# Reading a minibinder's interface with ribosomal protein uL13

The target is archaeal large ribosomal subunit protein uL13: MVTVIDGRNLIHGRLASVVAERIMDGEEIVVLNAEAIVITGVKEQVFADFKAKVDRGDTTKRKGPFYPRRADLLFKRCVRGMIPWTTTSGRDAYRRLHVFVGTPKQFQDCEKERPEEACRKITGKYTTLGAVSKFLGSNVR

The starting design is a 66-residue minibinder: GYKVRRLYRLLEEAKRRVTKRNLTRVSIQLLDIEDDNISEDDEEVRRVIREGTKEYIWLVWEYQNQ

Computed backbone of the complex, before any changes:
Amino acid sequence: MVTVIDGRNLIHGRLASVVAERIMDGEEIVVLNAEAIVITGVKEQVFADFKAKVDRGDTTKRKGPFYPRRADLLFKRCVRGMIPWTTTSGRDAYRRLHVFVGTPKQFQDCEKERPEEACRKITGKYTTLGAVSKFLGSNVR
Amino acid sequence: GYKVRRLYRLLEEAKRRVTKRNLTRVSIQLLDIEDDNISEDDEEVRRVIREGTKEYIWLVWEYQNQ
Repeated sequence: MVTVIDGRNLIHGRLASVVAERIMDGEEIVVLNAEAIVITGVKEQVFADFKAKVDRGDTTKRKGPFYPRRADLLFKRCVRGMIPWTTTSGRDAYRRLHVFVGTPKQFQDCEKERPEEACRKITGKYTTLGAVSKFLGSNVR
Repeated sequence: GYKVRRLYRLLEEAKRRVTKRNLTRVSIQLLDIEDDNISEDDEEVRRVIREGTKEYIWLVWEYQNQ
């Protein structure tokens, strides 16, 4: 079974945690509209936190772990941090996760899930994964 | 490159015979290409991964509906 999740206005960390658990349980998951995933907090602080990760991986351009700048890959990296990525079961789980910016035509008419754990009323400051991606210098729109 | 051409070969094999083994080989290849492109803004590689993933998901749907 392929589960299709509409990421629009879902909370970044909560969604990543739900997705991590479900792919480890064997689900194949598609996350759409990754650019519209919400990150709670002060925008400037969120941007700085992500930039620090990029700067650590990019200090020499010749070595070190590279950190992604695209919204879809940023979400995947967050999920990767929540699974035992170096194990066979973790790698198998990670291959079950597919993330898109926007909504490809093939998914426009399919049934979509919005996990309740990631649905919260946003009462404070927030930004989006798309805004983070643009701040980091990604050219993907 | 070699990895993209291998992806296309694996996708063609999976289209001919939709088996768990062939789907697994496609998913591994897609992830290998994605890992090489982690910090790159190579639009052509991005399109290859996006289109290949869409085809992969169609094949997964087909496999699960057999």

The site has a helical side and a strand side. Binder helix 2 lies against target Leu73, Lys76, Tyr94 and Arg95 and reaches the target loop carrying Phe66. Binder helix 3 crosses the target strands bearing Val2, Glu28, Val30, His98 and Phe100, bordered by Pro104, Gln106 and Phe107.

All structures and binding outcomes here are computed, not measured. Each mutant is made from the working design, the best sequence so far, and is compared with it.

## Helix 3 and the target's strands

Q: Is binding diminished in the Y56F mutant?

A: Yes, predicted binding is greatly diminished. Binder Tyr56 rests against target His98 and hydrogen-bonds to target Glu28. Phenylalanine keeps the ring but lacks the hydroxyl, and the mutant cannot be placed reliably on the target. This suggests that the hydrogen bond matters.

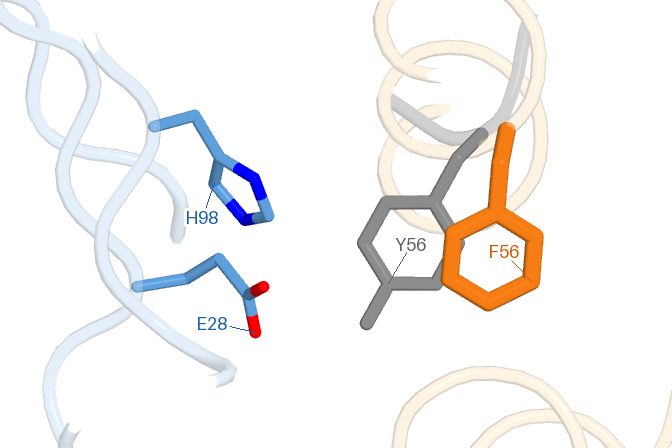
Y56F laid onto the earlier pose near target Glu28 and His98, with the old side chain gray, the new one orange and target residues blue. The close-ups each come from a single predicted structure, whose polar contacts are dashed; only those that persist from model to model count as bonds in the text.

Q: Does K54R make a better, worse or equivalent binder?

A: A worse one, by prediction. Like lysine, binder Arg54 touches target Phe100, Pro104 and Gln106 and keeps a backbone hydrogen bond with Gln106. Elsewhere, binder Gln64 loses its hydrogen bond to target Met1 and some packing shifts, but the local contacts do not explain the decline.

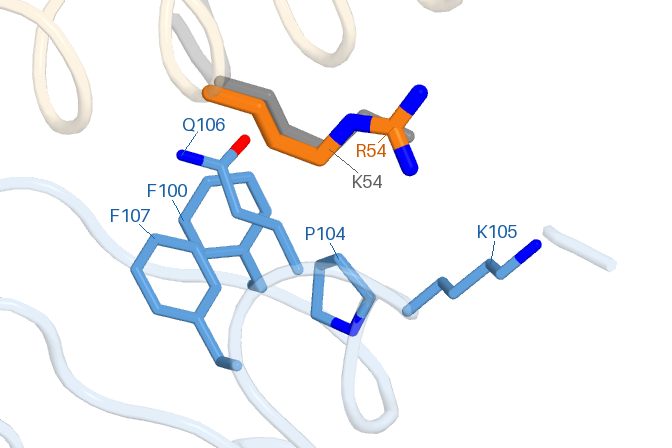
K54R beside target Phe100, Pro104, Gln106 and Phe107.

## Helix 2 and the connecting loop

Q: What's the likely effect of S39R?

A: A predicted gain in binding, so S39R enters the working design. Binder Ser39 sits in a loop against target Phe66, whereas arginine finds no consistent partner in this model. Binder Ile38 also loses touch with target Leu73. The contacts leave the gain unexplained.

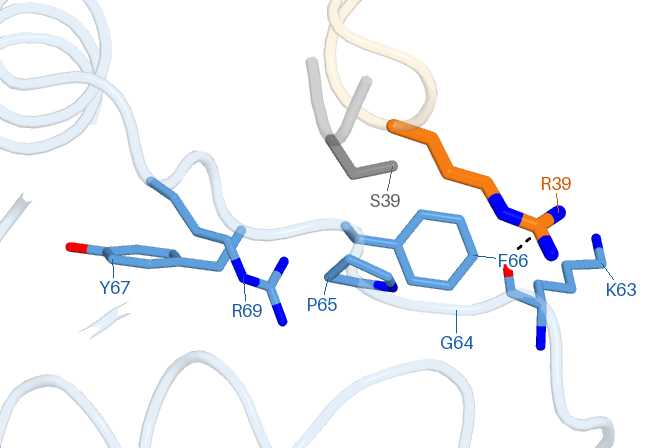
S39R near target Pro65, Phe66, Tyr67 and Arg69.

Q: Does S27E diminish binding?

A: Yes, modelled binding falls sharply. Binder Ser27, on helix 2, lies against target Arg95 and hydrogen-bonds to it. Glutamate might seem a natural partner for arginine, yet no dependable complex emerges. Perhaps the space suits only a small side chain.

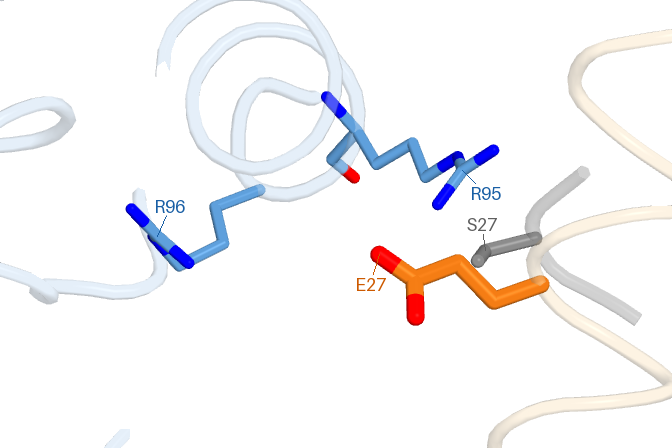
S27E beside target Arg95 and Arg96.

## The aromatic residues of helix 3

Q: Evaluate Y56K: better binder, worse binder, or equivalent?

A: A far worse binder in the prediction. Lysine could in principle pair with target Glu28, but the binder's position becomes uncertain. A flexible, charged chain apparently cannot replace a ring that covers target His98 while holding a hydroxyl toward Glu28.

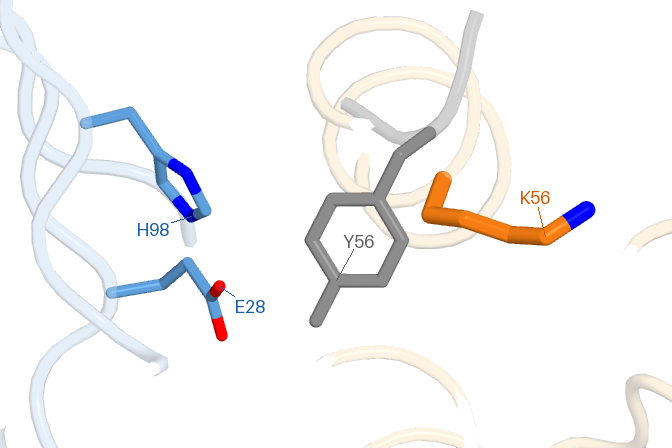
Y56K laid onto the earlier pose, with target Glu28 and His98.

Q: What is W61D likely to do?

A: It is expected to cause a large loss in binding. Binder Trp61 contacts target Val2, Gln106 and Phe107, and with aspartate no clear binding mode remains. A short, charged group is probably a poor match for this largely nonpolar patch.

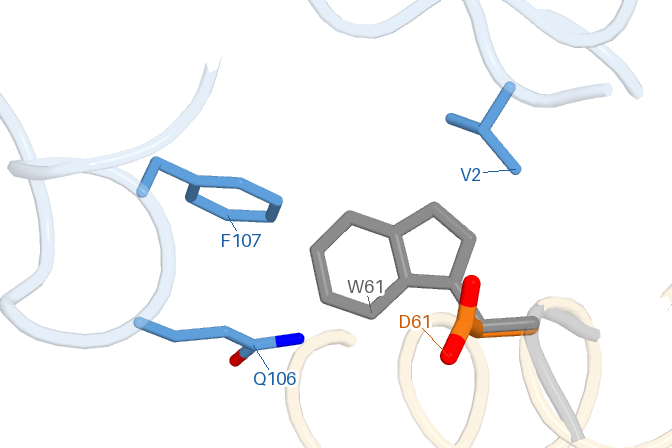
W61D laid onto the earlier pose, with target Val2, Gln106 and Phe107.

## Around target Lys76

Q: Is binding diminished in the E34M/R39P mutant?

A: Yes, the predicted loss is large. On helix 2, binder Glu34 touches target Leu73 and forms a salt bridge with target Lys76. Methionine touches both but has no charge to pair. Binder Pro39, like the arginine it replaces, has no stable contact, though proline may reshape the loop: binder Glu40 gains contacts around target Pro68, while binder Asp41 loses its salt bridge to target Arg70. Either substitution, or both, could be responsible.

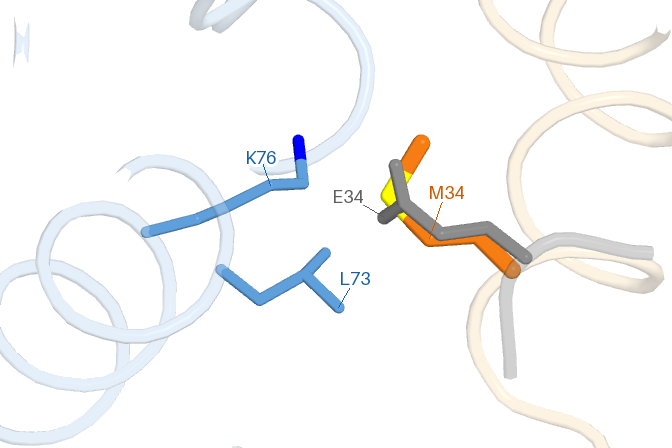
E34M beside target Leu73 and Lys76.

## Along helix 3, from target Phe100 to Met1

Q: Is W61I better, worse or equivalent?

A: Worse, as modelled. Binder Ile61 keeps tryptophan's contact with target Val2 but no longer reaches target Gln106 or Phe107. Being nonpolar seems insufficient here without the breadth of the indole ring.

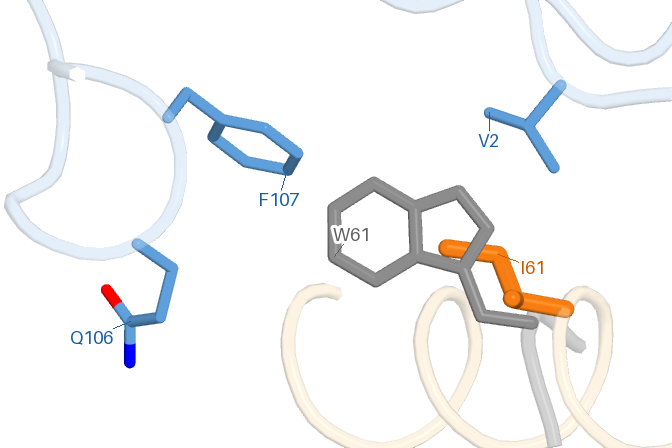
W61I beside target Val2, Gln106 and Phe107.

Q: What's the likely effect of D35E/K54I?

A: A computed gain in binding, and both substitutions join the working design. Binder Ile54 gives up a backbone hydrogen bond with target Gln106 but nestles against target Phe100, Pro104 and Gln106, a plausible home for a nonpolar side chain. On helix 2, binder Glu35 just brushes target Trp85 and Arg91, where aspartate has no regular partner. Since the two arrive together, neither can take the credit alone.

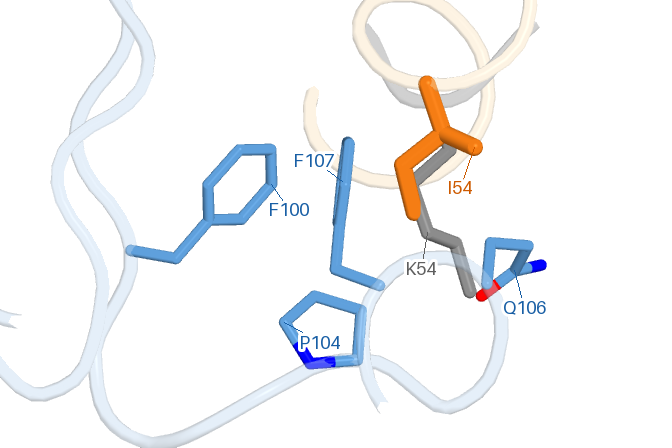
K54I beside target Phe100, Pro104, Gln106 and Phe107.

Q: Does W61I diminish binding in this new working design?

A: Yes, and the predicted drop is now large, with no trustworthy placement of the binder. In this background binder Trp61 only grazes target Val2, so its contacts do not account for the size of the loss. A residue can evidently matter more than one model's contacts suggest.

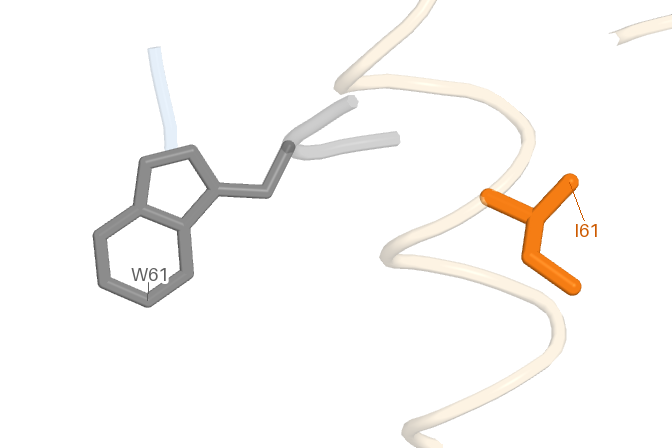
W61I laid onto the earlier pose, with no target residue close enough to be drawn.

Q: Evaluate I57N: better, worse or equivalent?

A: Far worse in predicted binding. Binder Ile57 sits among target Val30, His98, Phe100 and Phe107, and the asparagine mutant finds no convincing fit. Burying a polar amide in this mostly hydrophobic cluster probably costs hydrogen bonds to water that the target cannot replace.

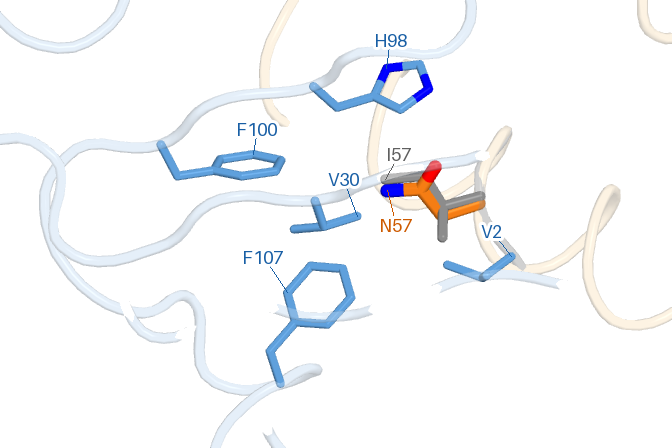
I57N laid onto the earlier pose, with target Val30, His98, Phe100 and Phe107.

Q: What should we expect from Q64I?

A: A large loss in modelled binding. Near the end of helix 3, binder Gln64 touches target Met1 and hydrogen-bonds to its backbone. Isoleucine still touches Met1, but its side chain cannot make that bond, which suggests that the amide secures this end of the helix.

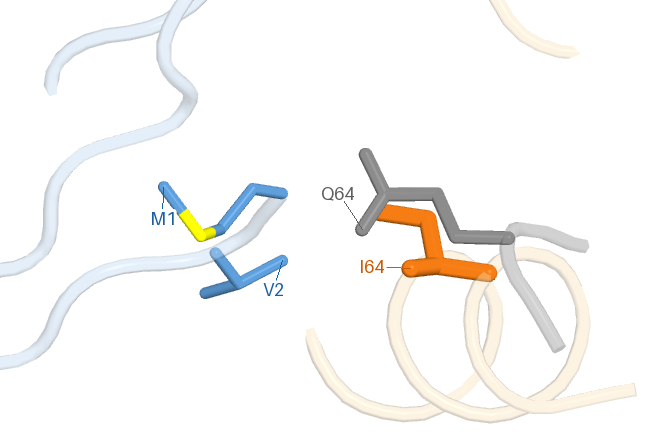
Q64I beside target Met1 and Val2.

Q: Is binding diminished in the I57G mutant?

A: Yes, severely in the prediction, which settles on no clear complex. Glycine removes the side chain that fills the space between target Val30, His98, Phe100 and Phe107, and it also tends to destabilize helices. Together with I57N, this points to a need for nonpolar bulk.

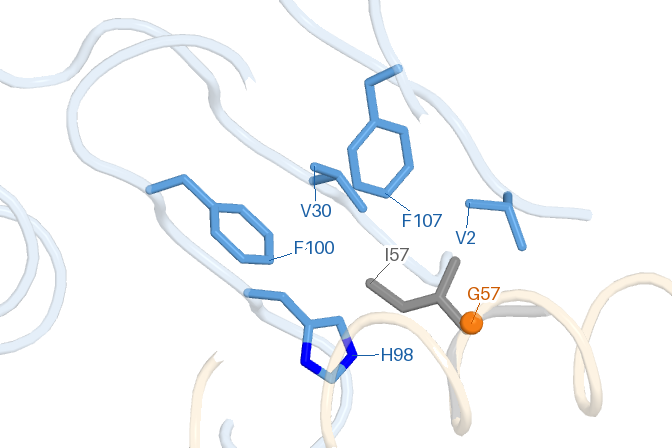
I57G laid onto the earlier pose, with target Val30, His98, Phe100 and Phe107.

## From target Asp92 across to the strands

Q: Does T24K/I54R make a better, worse or equivalent binder?

A: A roughly equivalent one by prediction, so the working design is unchanged. On helix 2, binder Thr24 only skims target Arg95. Lysine forms a salt bridge with target Asp92, although it also lies against the like-charged Arg95. Binder Arg54 keeps isoleucine's partners and adds a backbone hydrogen bond with target Gln106. Given the K54R result, a cost at position 54 may cancel a benefit at 24, but this pair cannot establish that.

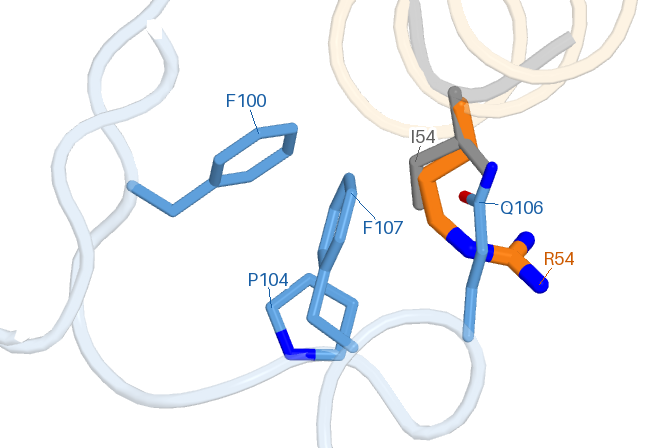
I54R beside target Phe100, Pro104, Gln106 and Phe107.

Q: What's the likely effect of R50F?

A: A large predicted loss in binding. Binder Arg50, on helix 3, lies along target Phe100 and Pro104. Phenylalanine looks compatible with those neighbors, yet the mutant has no reliable docking position. Arginine's reach, flexibility or polar tip may be needed; in the starting design, it also hydrogen-bonds to the backbone of target Val101.

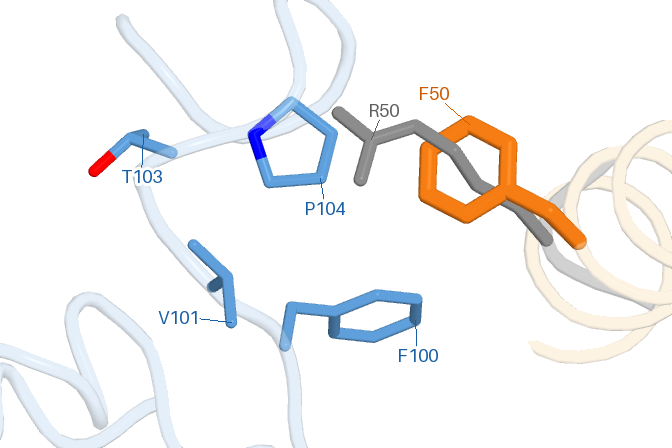
R50F beside target Phe100, Val101, Thr103 and Pro104.

Q: Does Y56E diminish binding?

A: Yes, computed binding is much weaker, and the bound arrangement is uncertain. Glutamate removes the binder ring that rests on target His98 and replaces the hydrogen-bond donor facing target Glu28 with a negative charge, which probably repels it.

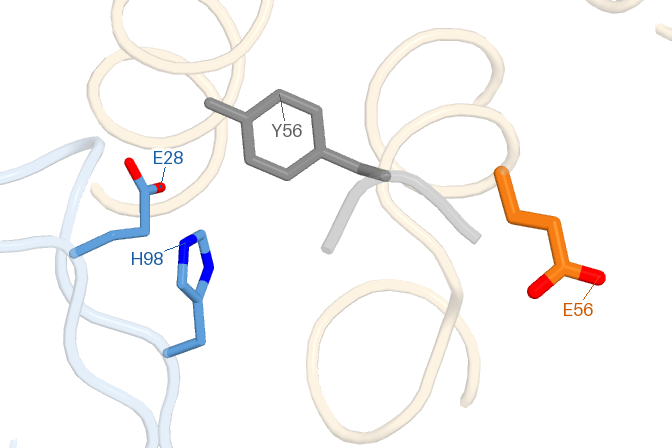
Y56E laid onto the earlier pose, with target Glu28 and His98.

Q: Evaluate T24R: better binder, worse binder, or equivalent?

A: A better binder in the prediction, and T24R is carried forward. Where threonine makes only glancing contact with target Arg95, binder Arg24 forms a salt bridge with target Asp92. That pairing appears to outweigh the nearby positive charge of Arg95.

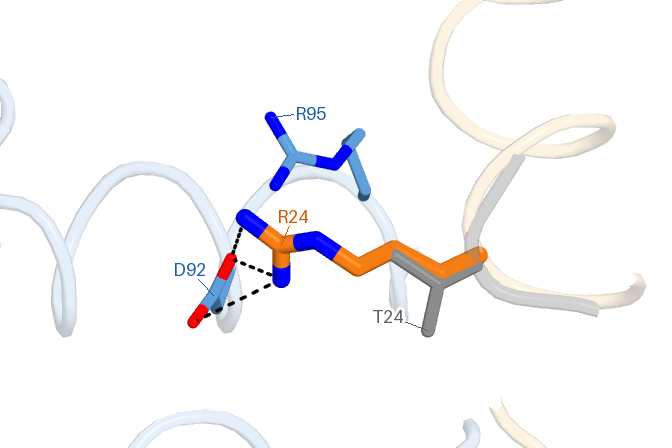
T24R beside target Asp92 and Arg95.

## The whole interface

The best design of the series carries T24R/D35E/S39R/K54I. It is predicted to bind far better than the start, and its interface is modelled with confidence.

Its sequence is: GYKVRRLYRLLEEAKRRVTKRNLRRVSIQLLDIEEDNIREDDEEVRRVIREGTIEYIWLVWEYQNQ

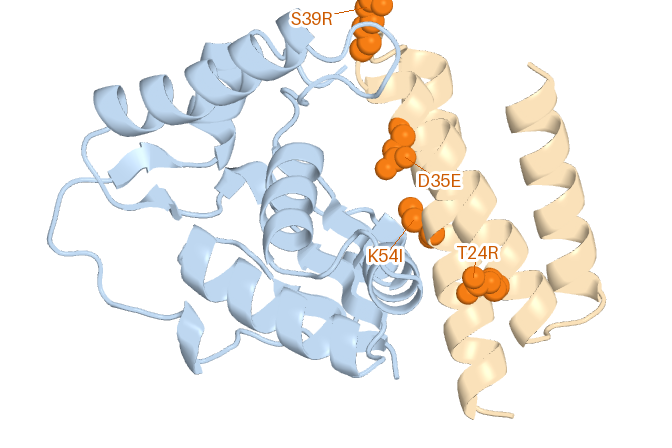
The final complex, with the target pale blue, the binder pale orange and the side chains that differ from the start as orange spheres.

## What uL13 wants from a binder

On binder helix 3, the predictions favor a nonpolar center flanked by specific hydrogen bonds. Ile57 fills the cluster around target Val30 and Phe107, while Tyr56 offers a ring to target His98 and a hydroxyl to target Glu28. In the final model, binder Arg50 and Gln64 bond to the target backbone on either side. Tryptophan is favored at binder position 61, even where its contacts look sparse.

Along helix 2 and the loop, the predictions favor complementary charges: binder Arg24 with target Asp92, binder Glu34 with target Lys76, and binder Asp41 with target Arg70. Only the first is supported by a single substitution. They also favor the binder's small Ser27, its Arg39 for reasons that remain unclear, and its Glu35 and Ile54 taken together.

The predictions argue against a polar or missing side chain at binder position 57, a smaller one at 61, and the loss of either ring or hydroxyl at 56. They also disfavor glutamate at 27, arginine in place of lysine at 54, the E34M/R39P pair, and nonpolar replacements at 50 and 64 that cannot hydrogen-bond to the target's backbone.